# Fitting a minibinder to a DUF2750 domain

How does a small protein cover an oily surface while satisfying the polar groups around it? That is the problem posed by this site on a DUF2750 domain-containing protein from Mycobacteriales, where helices bearing alanine, leucine, isoleucine and tryptophan lie among loops and charged side chains.

Target sequence: MDETSAGAAAAAILDELVGPFYDADGVTGYLGLDGDDLARMVAAEQVIWVPLAGGTPVFPAWQFPDGRWVDERLLTVWQALRRAAEPWTAACWMCAPSADLDDQTAITYLTRGPRDPRRLDTVLARASEDGARWLQ

Starting minibinder, 86 residues: MRMSEKQEELIERLLELAREALREYYDEEEVEEIMELVDELVEEGYDYPYFYVALVLTIMEFLEKNGKGKSAEELKRKLKKAIKRR

Modelled complex:
Amino acid sequence: MDETSAGAAAAAILDELVGPFYDADGVTGYLGLDGDDLARMVAAEQVIWVPLAGGTPVFPAWQFPDGRWVDERLLTVWQALRRAAEPWTAACWMCAPSADLDDQTAITYLTRGPRDPRRLDTVLARASEDGARWLQ
Amino acid sequence: MRMSEKQEELIERLLELAREALREYYDEEEVEEIMELVDELVEEGYDYPYFYVALVLTIMEFLEKNGKGKSAEELKRKLKKAIKRR
């Protein structure tokens, strides 16, 4: 299998694990940002992003409920994970179902249930615990 | 942490894609050395299986950018850096 064919197959798998994604033009069009603003948000971890080959960021769609700004609860969890992990590992963590979260992903647990601050505390505690292990 | 069956299957598919891509560039001994390093790095990450995703993507990017001109030793160095936060 050549690298082009392997890349397309890998992209399909990544889409199942973390996707779907917007590219930068999609995000700027929906959020009313210019490209310099988006780049600053990426650098400051003010948006959830993952790099394609070559470093170009793409943006998981689940962070934008109803086409609006990044959900701040998800962003808080992202920032905690990013202290300990590169973007793909952090994004996969958020997308992995967990028994401790009622067999839901962190995304579903935080955004589809009651808006209870203890839910965010629970997810942050798990993110910090895993992050601490990875940093050792 | 225990992955679902579906997520285990997706990660296994990524690992097989990485092996297939590496075979285009390296002999079987080199491929096995690279994949053993991938397993070692995940084990050092407390067996967190989603580290496999970052490592496979590092392999794919390396092969795409460099083609046939880069040594397995350079790829191994890149893999060691891929999952470090710092």

Every structure and binding outcome here comes from prediction, and none from measurement. Each variant is compared with the baseline, the best design so far, and its substitutions are carried forward only where stated.

## 1. Positions 7, 14 and 83

Problem: What follows from valine in place of both Gln7 and Leu14 in the binder's first helix, with arginine in place of loop residue Ile83?

Solution: The predicted effect is strongly negative. No reliable binding arrangement emerges. In the baseline, Gln7 meets target Leu17 and binder Leu14 covers target Ala10 and Ile13, surfaces that shorter valines may not reach.

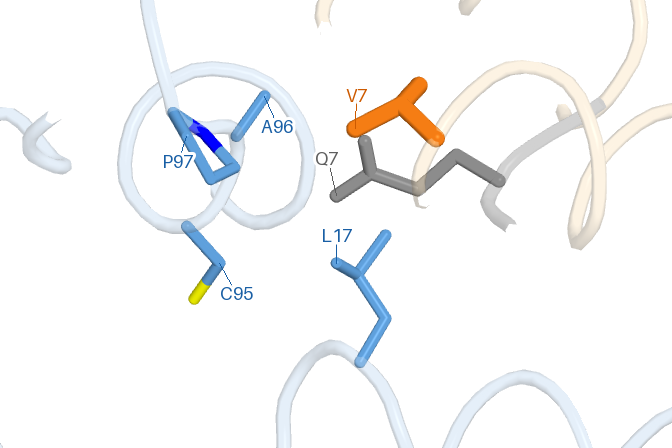
Valine (orange) in place of Gln7 (gray), with target Leu17, Cys95 and Ala96 in blue. In every panel, a dashed line is a polar contact in that particular model; some don't hold up in repeat predictions, and the text doesn't count them.

## 2. Positions 3 and 54

Problem: How does the binder fare with phenylalanine in place of loop residue Met3 and glycine in place of Ala54 in its third helix?

Solution: Binding is predicted to weaken. Phe3 finds target Cys92 and Ala96, but Gly54 only grazes target Glu86, where alanine rested, and binder Arg13 loses its salt bridge to target Glu16. Glycine may also loosen the helix.

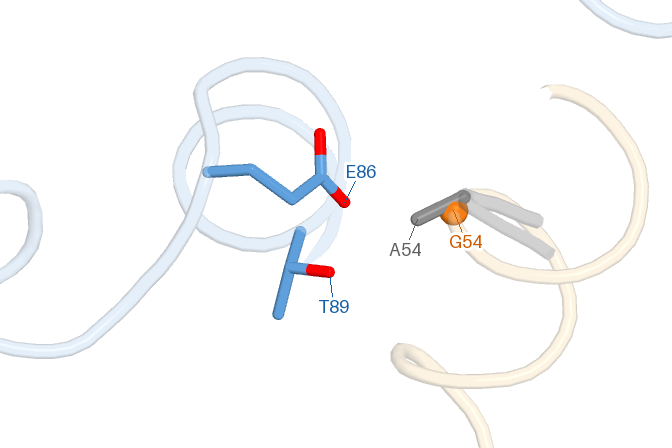
Glycine in place of Ala54, with target Glu86 and Thr89.

## 3. Positions 10 and 83

Problem: What about tyrosine in place of first-helix Leu10 and valine in place of Ile83?

Solution: The predicted effect is negative. Tyrosine keeps leucine's partners, target Ile13, Glu16 and Leu17, while position 83 still has no lasting contact. The Arg13 salt bridge disappears, perhaps disturbed by the larger ring.

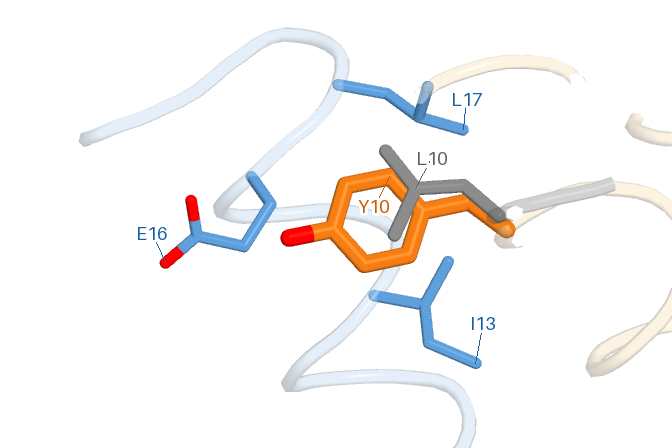
Tyrosine in place of Leu10, with target Ile13, Glu16 and Leu17.

## 4. Positions 14 and 61

Problem: What happens with asparagine in place of binder Leu14 and aspartate in place of third-helix Glu61?

Solution: The pair is predicted to weaken binding greatly. The binder cannot be placed with confidence. A polar amide probably suits target Ala10 and Ile13 poorly, though Glu61, originally against target Ala53 and Gly54, changes too.

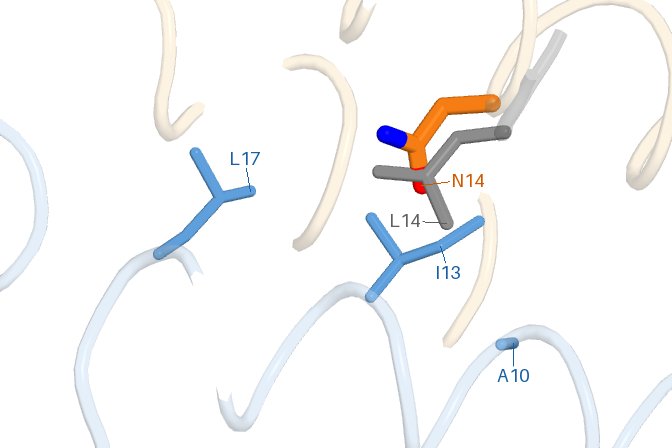
Asparagine in place of binder Leu14, overlaid on the baseline pose, with target Ala10 and Ile13.

## 5. Positions 14, 46 and 50

Problem: What comes of methionine in place of binder Leu14, alanine in place of loop residue Tyr46 and arginine in place of third-helix Tyr50?

Solution: A large negative effect is predicted. The binder shifts, Met14 keeps target Ile13 but loses Ala10, and Ala46 gives up target Gln136. Arg50 trades target Cys92 and Ala96 for Trp93, its charge perhaps unwelcome on the nonpolar patch.

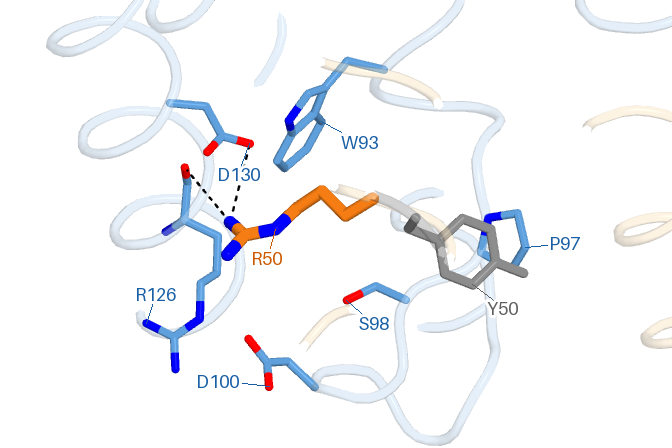
Arginine in place of Tyr50, with the baseline overlaid on the variant's pose near target Trp93 and Asp130.

## 6. Positions 50 and 53

Problem: How does the third helix take valine in place of Tyr50 and leucine in place of Val53?

Solution: Binding is predicted to weaken sharply. Leu53 keeps target Trp88 and adds target Leu17 and Cys92, while Val50 leaves target Cys92 and Ala96 for Thr89. The Arg13 salt bridge also goes. Both newcomers are hydrophobic, so shape is the likelier difficulty.

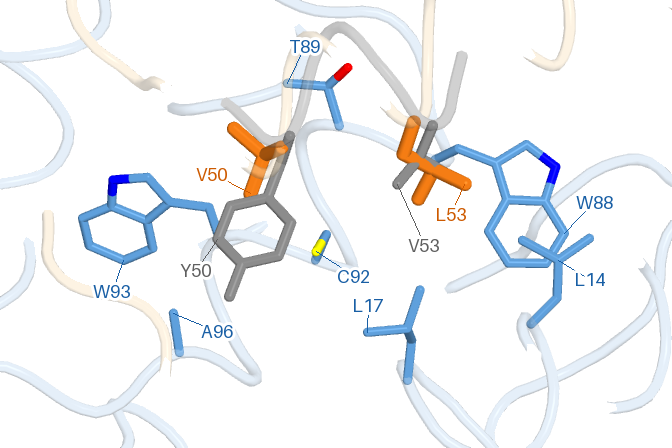
Valine in place of Tyr50 and leucine in place of Val53, with target Trp88, Thr89 and Cys92.

## 7. Positions 14, 51 and 54

Problem: What results from phenylalanine in place of binder Leu14, methionine in place of third-helix Phe51 and lysine in place of Ala54?

Solution: The predicted effect is strongly negative. Phe14 adds target Leu14, Met51 brushes target Trp134 and Lys54 meets target Thr89. However, the binder moves and its Leu57 loses target Leu14, suggesting that the added bulk displaces it.

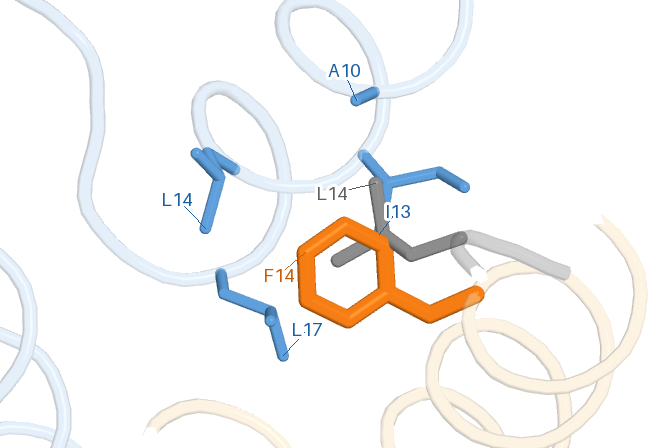
Phenylalanine in place of binder Leu14, with target Ala10, Ile13 and Leu14.

## 8. Positions 61 and 64

Problem: What does the third helix make of aspartate in place of Glu61 and tyrosine in place of Glu64?

Solution: Predicted binding is essentially unchanged, and the baseline stays. Asp61 hydrogen-bonds to the backbone of target Gly54, and Tyr64 lies against target Ala53 and Gly54. These gains may be offset by the loss of the Arg13 salt bridge.

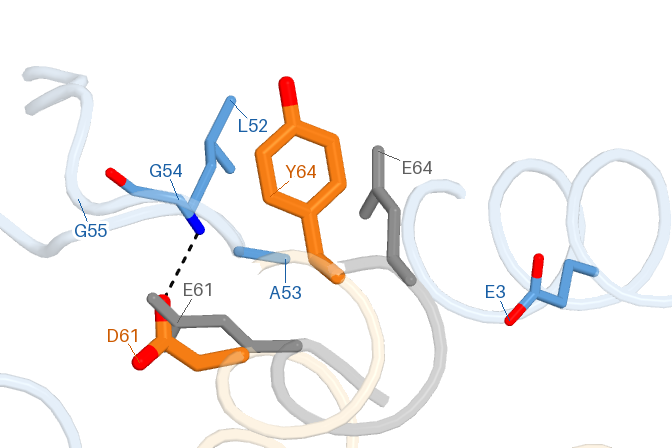
Aspartate in place of Glu61 and tyrosine in place of Glu64, with target Ala53 and Gly54.

## 9. Positions 46, 51 and 85

Problem: What about aspartate in place of Tyr46, tyrosine in place of Phe51 and histidine in place of Arg85 in the binder's tail?

Solution: This variant is predicted to weaken binding. Position 46 exchanges contact with target Gln136 for a salt bridge to Arg133, while Tyr51 and His85 hardly engage the target. The contacts do not explain the decline.

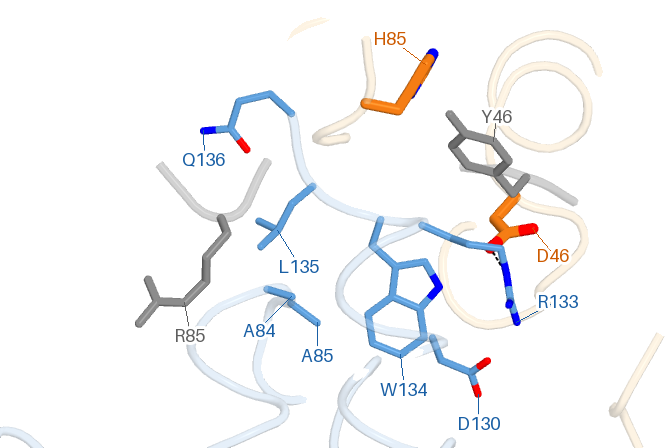
Aspartate in place of Tyr46 and histidine in place of Arg85, with target Ala85, Arg133 and Gln136.

## 10. Positions 10 and 54

Problem: What follows from lysine in place of Leu10 and leucine in place of Ala54?

Solution: Much weaker binding is predicted. Lys10 takes over from Arg13 in pairing with target Glu16, but loses target Leu17. Leu54 reaches target Leu14, Trp88 and Thr89, possibly acting as a wedge, since the binder shifts and its Val53 leaves Trp88.

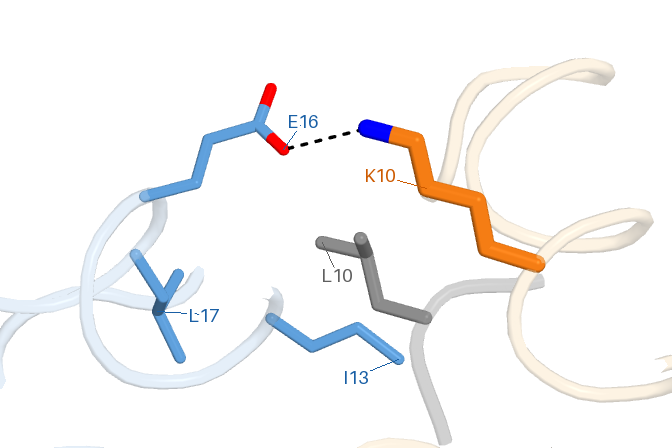
Lysine in place of Leu10, with target Ile13, Glu16 and Leu17.

## 11. Positions 14 and 85

Problem: How does the binder fare with isoleucine in place of its Leu14 and lysine in place of Arg85?

Solution: The predicted effect is negative. Ile14 trades target Ala10 for target Leu14, and the Arg13 salt bridge is lost. Since position 85 has no lasting contact either way, side-chain branching at 14 seems to matter.

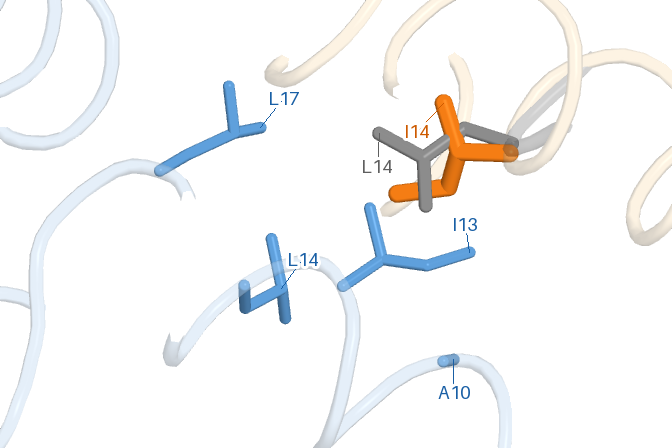
Isoleucine in place of binder Leu14, with target Ala10, Ile13 and Leu14.

## 12. Positions 14, 57 and 86

Problem: What happens with phenylalanine in place of binder Leu14, proline in place of third-helix Leu57 and lysine in place of terminal Arg86?

Solution: Together they are predicted to weaken binding severely. No dependable complex emerges. Proline removes the leucine that rests on target Leu14 and Trp88 and, lacking a backbone amide hydrogen, probably disrupts the helix.

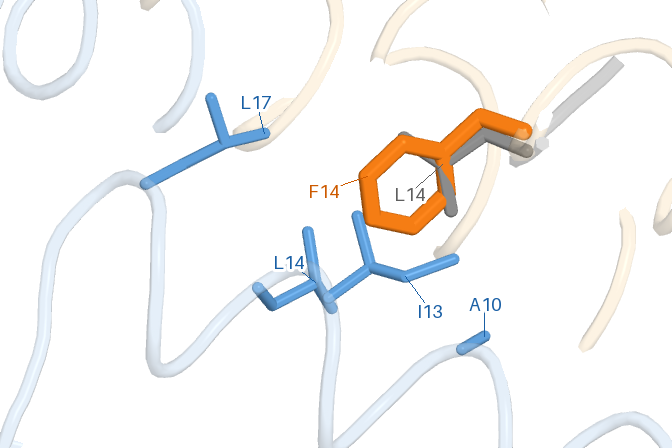
Phenylalanine in place of binder Leu14, overlaid on the baseline pose, with target Ala10 and Ile13.

## 13. Positions 20, 53 and 85

Problem: What comes of tyrosine in place of first-helix Glu20, phenylalanine in place of Val53 and aspartate in place of Arg85?

Solution: The predicted effect is large and negative. The binder's placement becomes uncertain. In the baseline, Glu20 touches target Met1 and Val53 sits against target Trp88, where a phenyl ring may not fit.

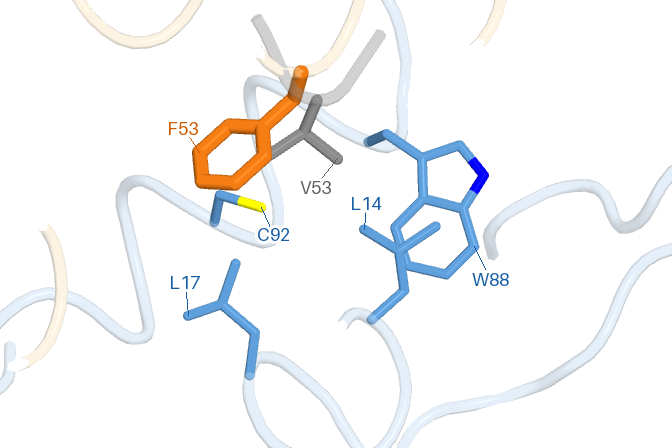
Phenylalanine in place of Val53, with target Trp88 and Cys92.

## 14. Positions 46, 50 and 85

Problem: What results from aspartate in place of Tyr46, leucine in place of Tyr50 and tyrosine in place of Arg85?

Solution: Binding is predicted to weaken greatly. Asp46 pairs with target Arg133, and Tyr85 lies along target Ala84 to Glu86. Yet Leu50 keeps only target Cys92, and Glu61 loses target Ala53. Peripheral gains apparently cannot repay poorer packing along the third helix.

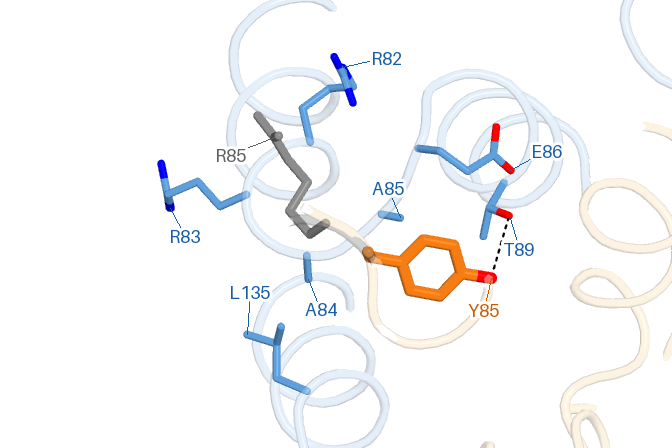
Tyrosine in place of Arg85, with target Ala84, Ala85 and Glu86.

## 15. Positions 14, 24 and 86

Problem: What about serine in place of binder Leu14, tyrosine in place of first-helix Glu24 and lysine in place of Arg86?

Solution: A strongly negative effect is predicted. There is no trustworthy pose to inspect. Small, polar serine probably leaves target Ala10 and Ile13 poorly covered, although replacing Glu24, which touches target Met1, may contribute.

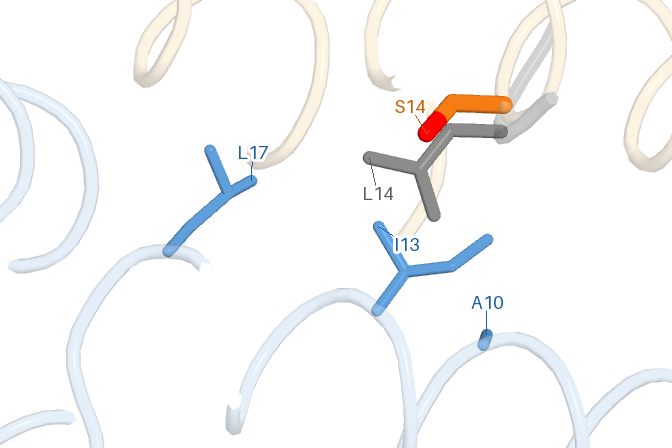
Serine in place of binder Leu14, overlaid on the baseline pose, with target Ala10 and Ile13.

## 16. Positions 46, 57 and 61

Problem: What follows from glycine in place of Tyr46, methionine in place of Leu57 and glutamine in place of Glu61?

Solution: The predicted effect is positive, and this variant becomes the baseline. Met57 keeps target Leu14 and Trp88 and adds Leu52, while Gln61 hydrogen-bonds to the backbone of target Pro51 and Leu52. Methionine is flexible, and glutamine can donate hydrogen bonds where glutamate cannot. These advantages plausibly outweigh losing the Arg13 salt bridge and Tyr46's contact with target Gln136, though no substitution is tested alone.

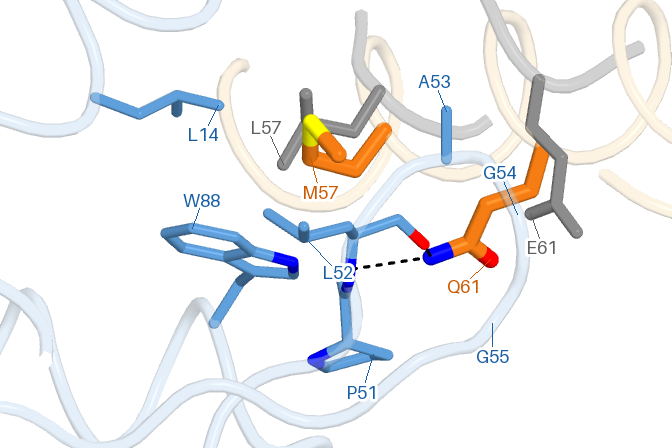
Methionine in place of Leu57 and glutamine in place of Glu61, with target Pro51, Leu52 and Trp88.

## 17. Positions 4 and 50

Problem: What happens with threonine in place of loop residue Ser4 and isoleucine in place of Tyr50?

Solution: The pair is predicted to strengthen binding, and both join the baseline. Ile50 gives up target Ala96 but nestles among Thr89, Cys92, Trp93 and Trp134. Unlike serine, Thr4 rests on target Pro97, which also gains a backbone hydrogen bond with binder Arg2. Snugger hydrophobic packing, a better anchored loop or both may be responsible.

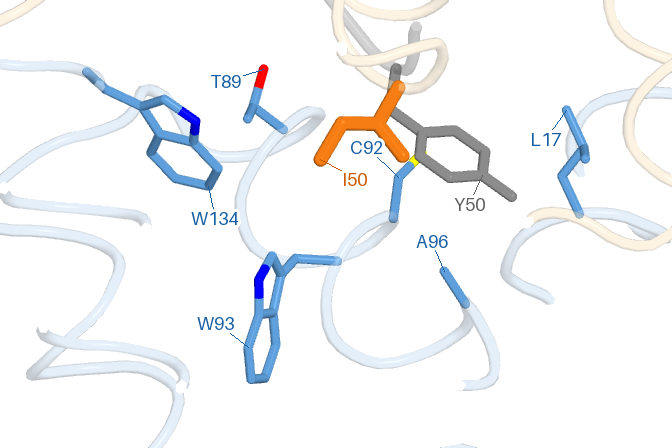
Isoleucine in place of Tyr50, with target Thr89, Cys92, Trp93 and Trp134.

## 18. Positions 13, 53 and 64

Problem: What comes of serine in place of first-helix Arg13, phenylalanine in place of Val53 and alanine in place of Glu64?

Solution: The predicted effect is strongly negative. No convincing arrangement is found. In the baseline, Arg13 touches target Ile13, Glu64 touches target Ala53, and Val53 fits against target Trp88 and Cys92. Crowding by phenylalanine, also present in variant 13, is a likely cause.

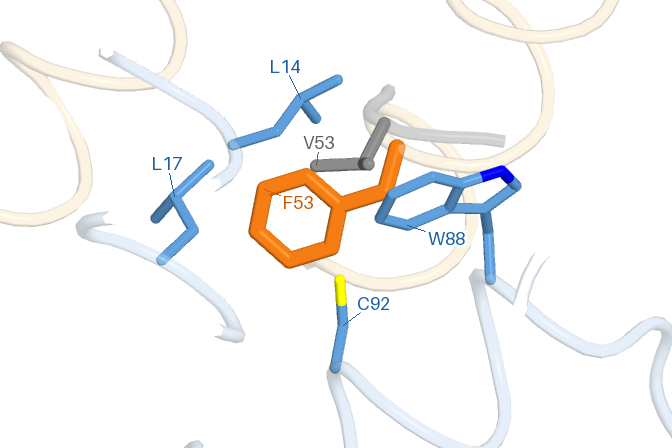
Phenylalanine in place of Val53, overlaid on the baseline pose, with target Trp88 and Cys92.

## What the predictions favor

The best design is variant 17, predicted to bind better than the start through a confidently modelled interface. It carries threonine in place of Ser4, glycine in place of Tyr46, isoleucine in place of Tyr50, methionine in place of Leu57 and glutamine in place of Glu61.

Final sequence: MRMTEKQEELIERLLELAREALREYYDEEEVEEIMELVDELVEEGGDYPIFYVALVMTIMQFLEKNGKGKSAEELKRKLKKAIKRR

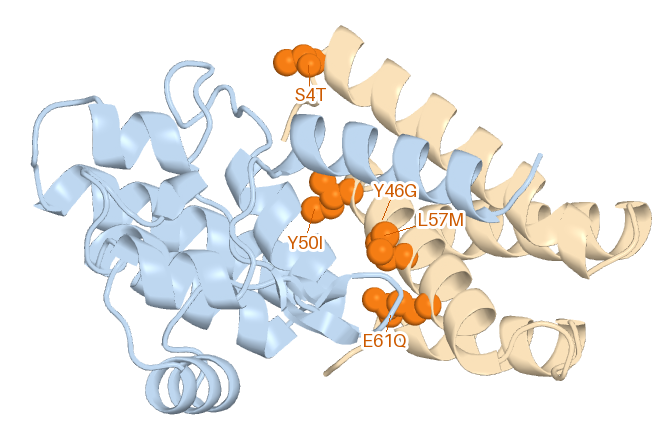
The final complex, with the target pale blue, the binder pale orange and side chains that differ from the start as orange spheres.

Because every variant combines substitutions, preferences at single positions are inferences. On the binder's first helix, the predictions favor leucines at 10 and 14, around target Ile13. On the third, they favor isoleucine at 50 beside target Trp93 and Trp134, compact valine at 53 and flexible methionine at 57 against target Trp88, and alanine at 54.

Around this hydrophobic center, they favor hydrogen bonds to the target's backbone, from glutamine at 61 and from the main chain near threonine at 4. Binder Tyr25 adds a hydrogen bond to target Glu3, as Tyr48 does to target Asp130 and Arg133, while the salt bridge to target Glu16 appears dispensable. The predictions argue against replacing binder Leu14, adding bulk at 53 or 54, placing charge at 10 or 50, and putting glycine or proline into the third helix's binding face.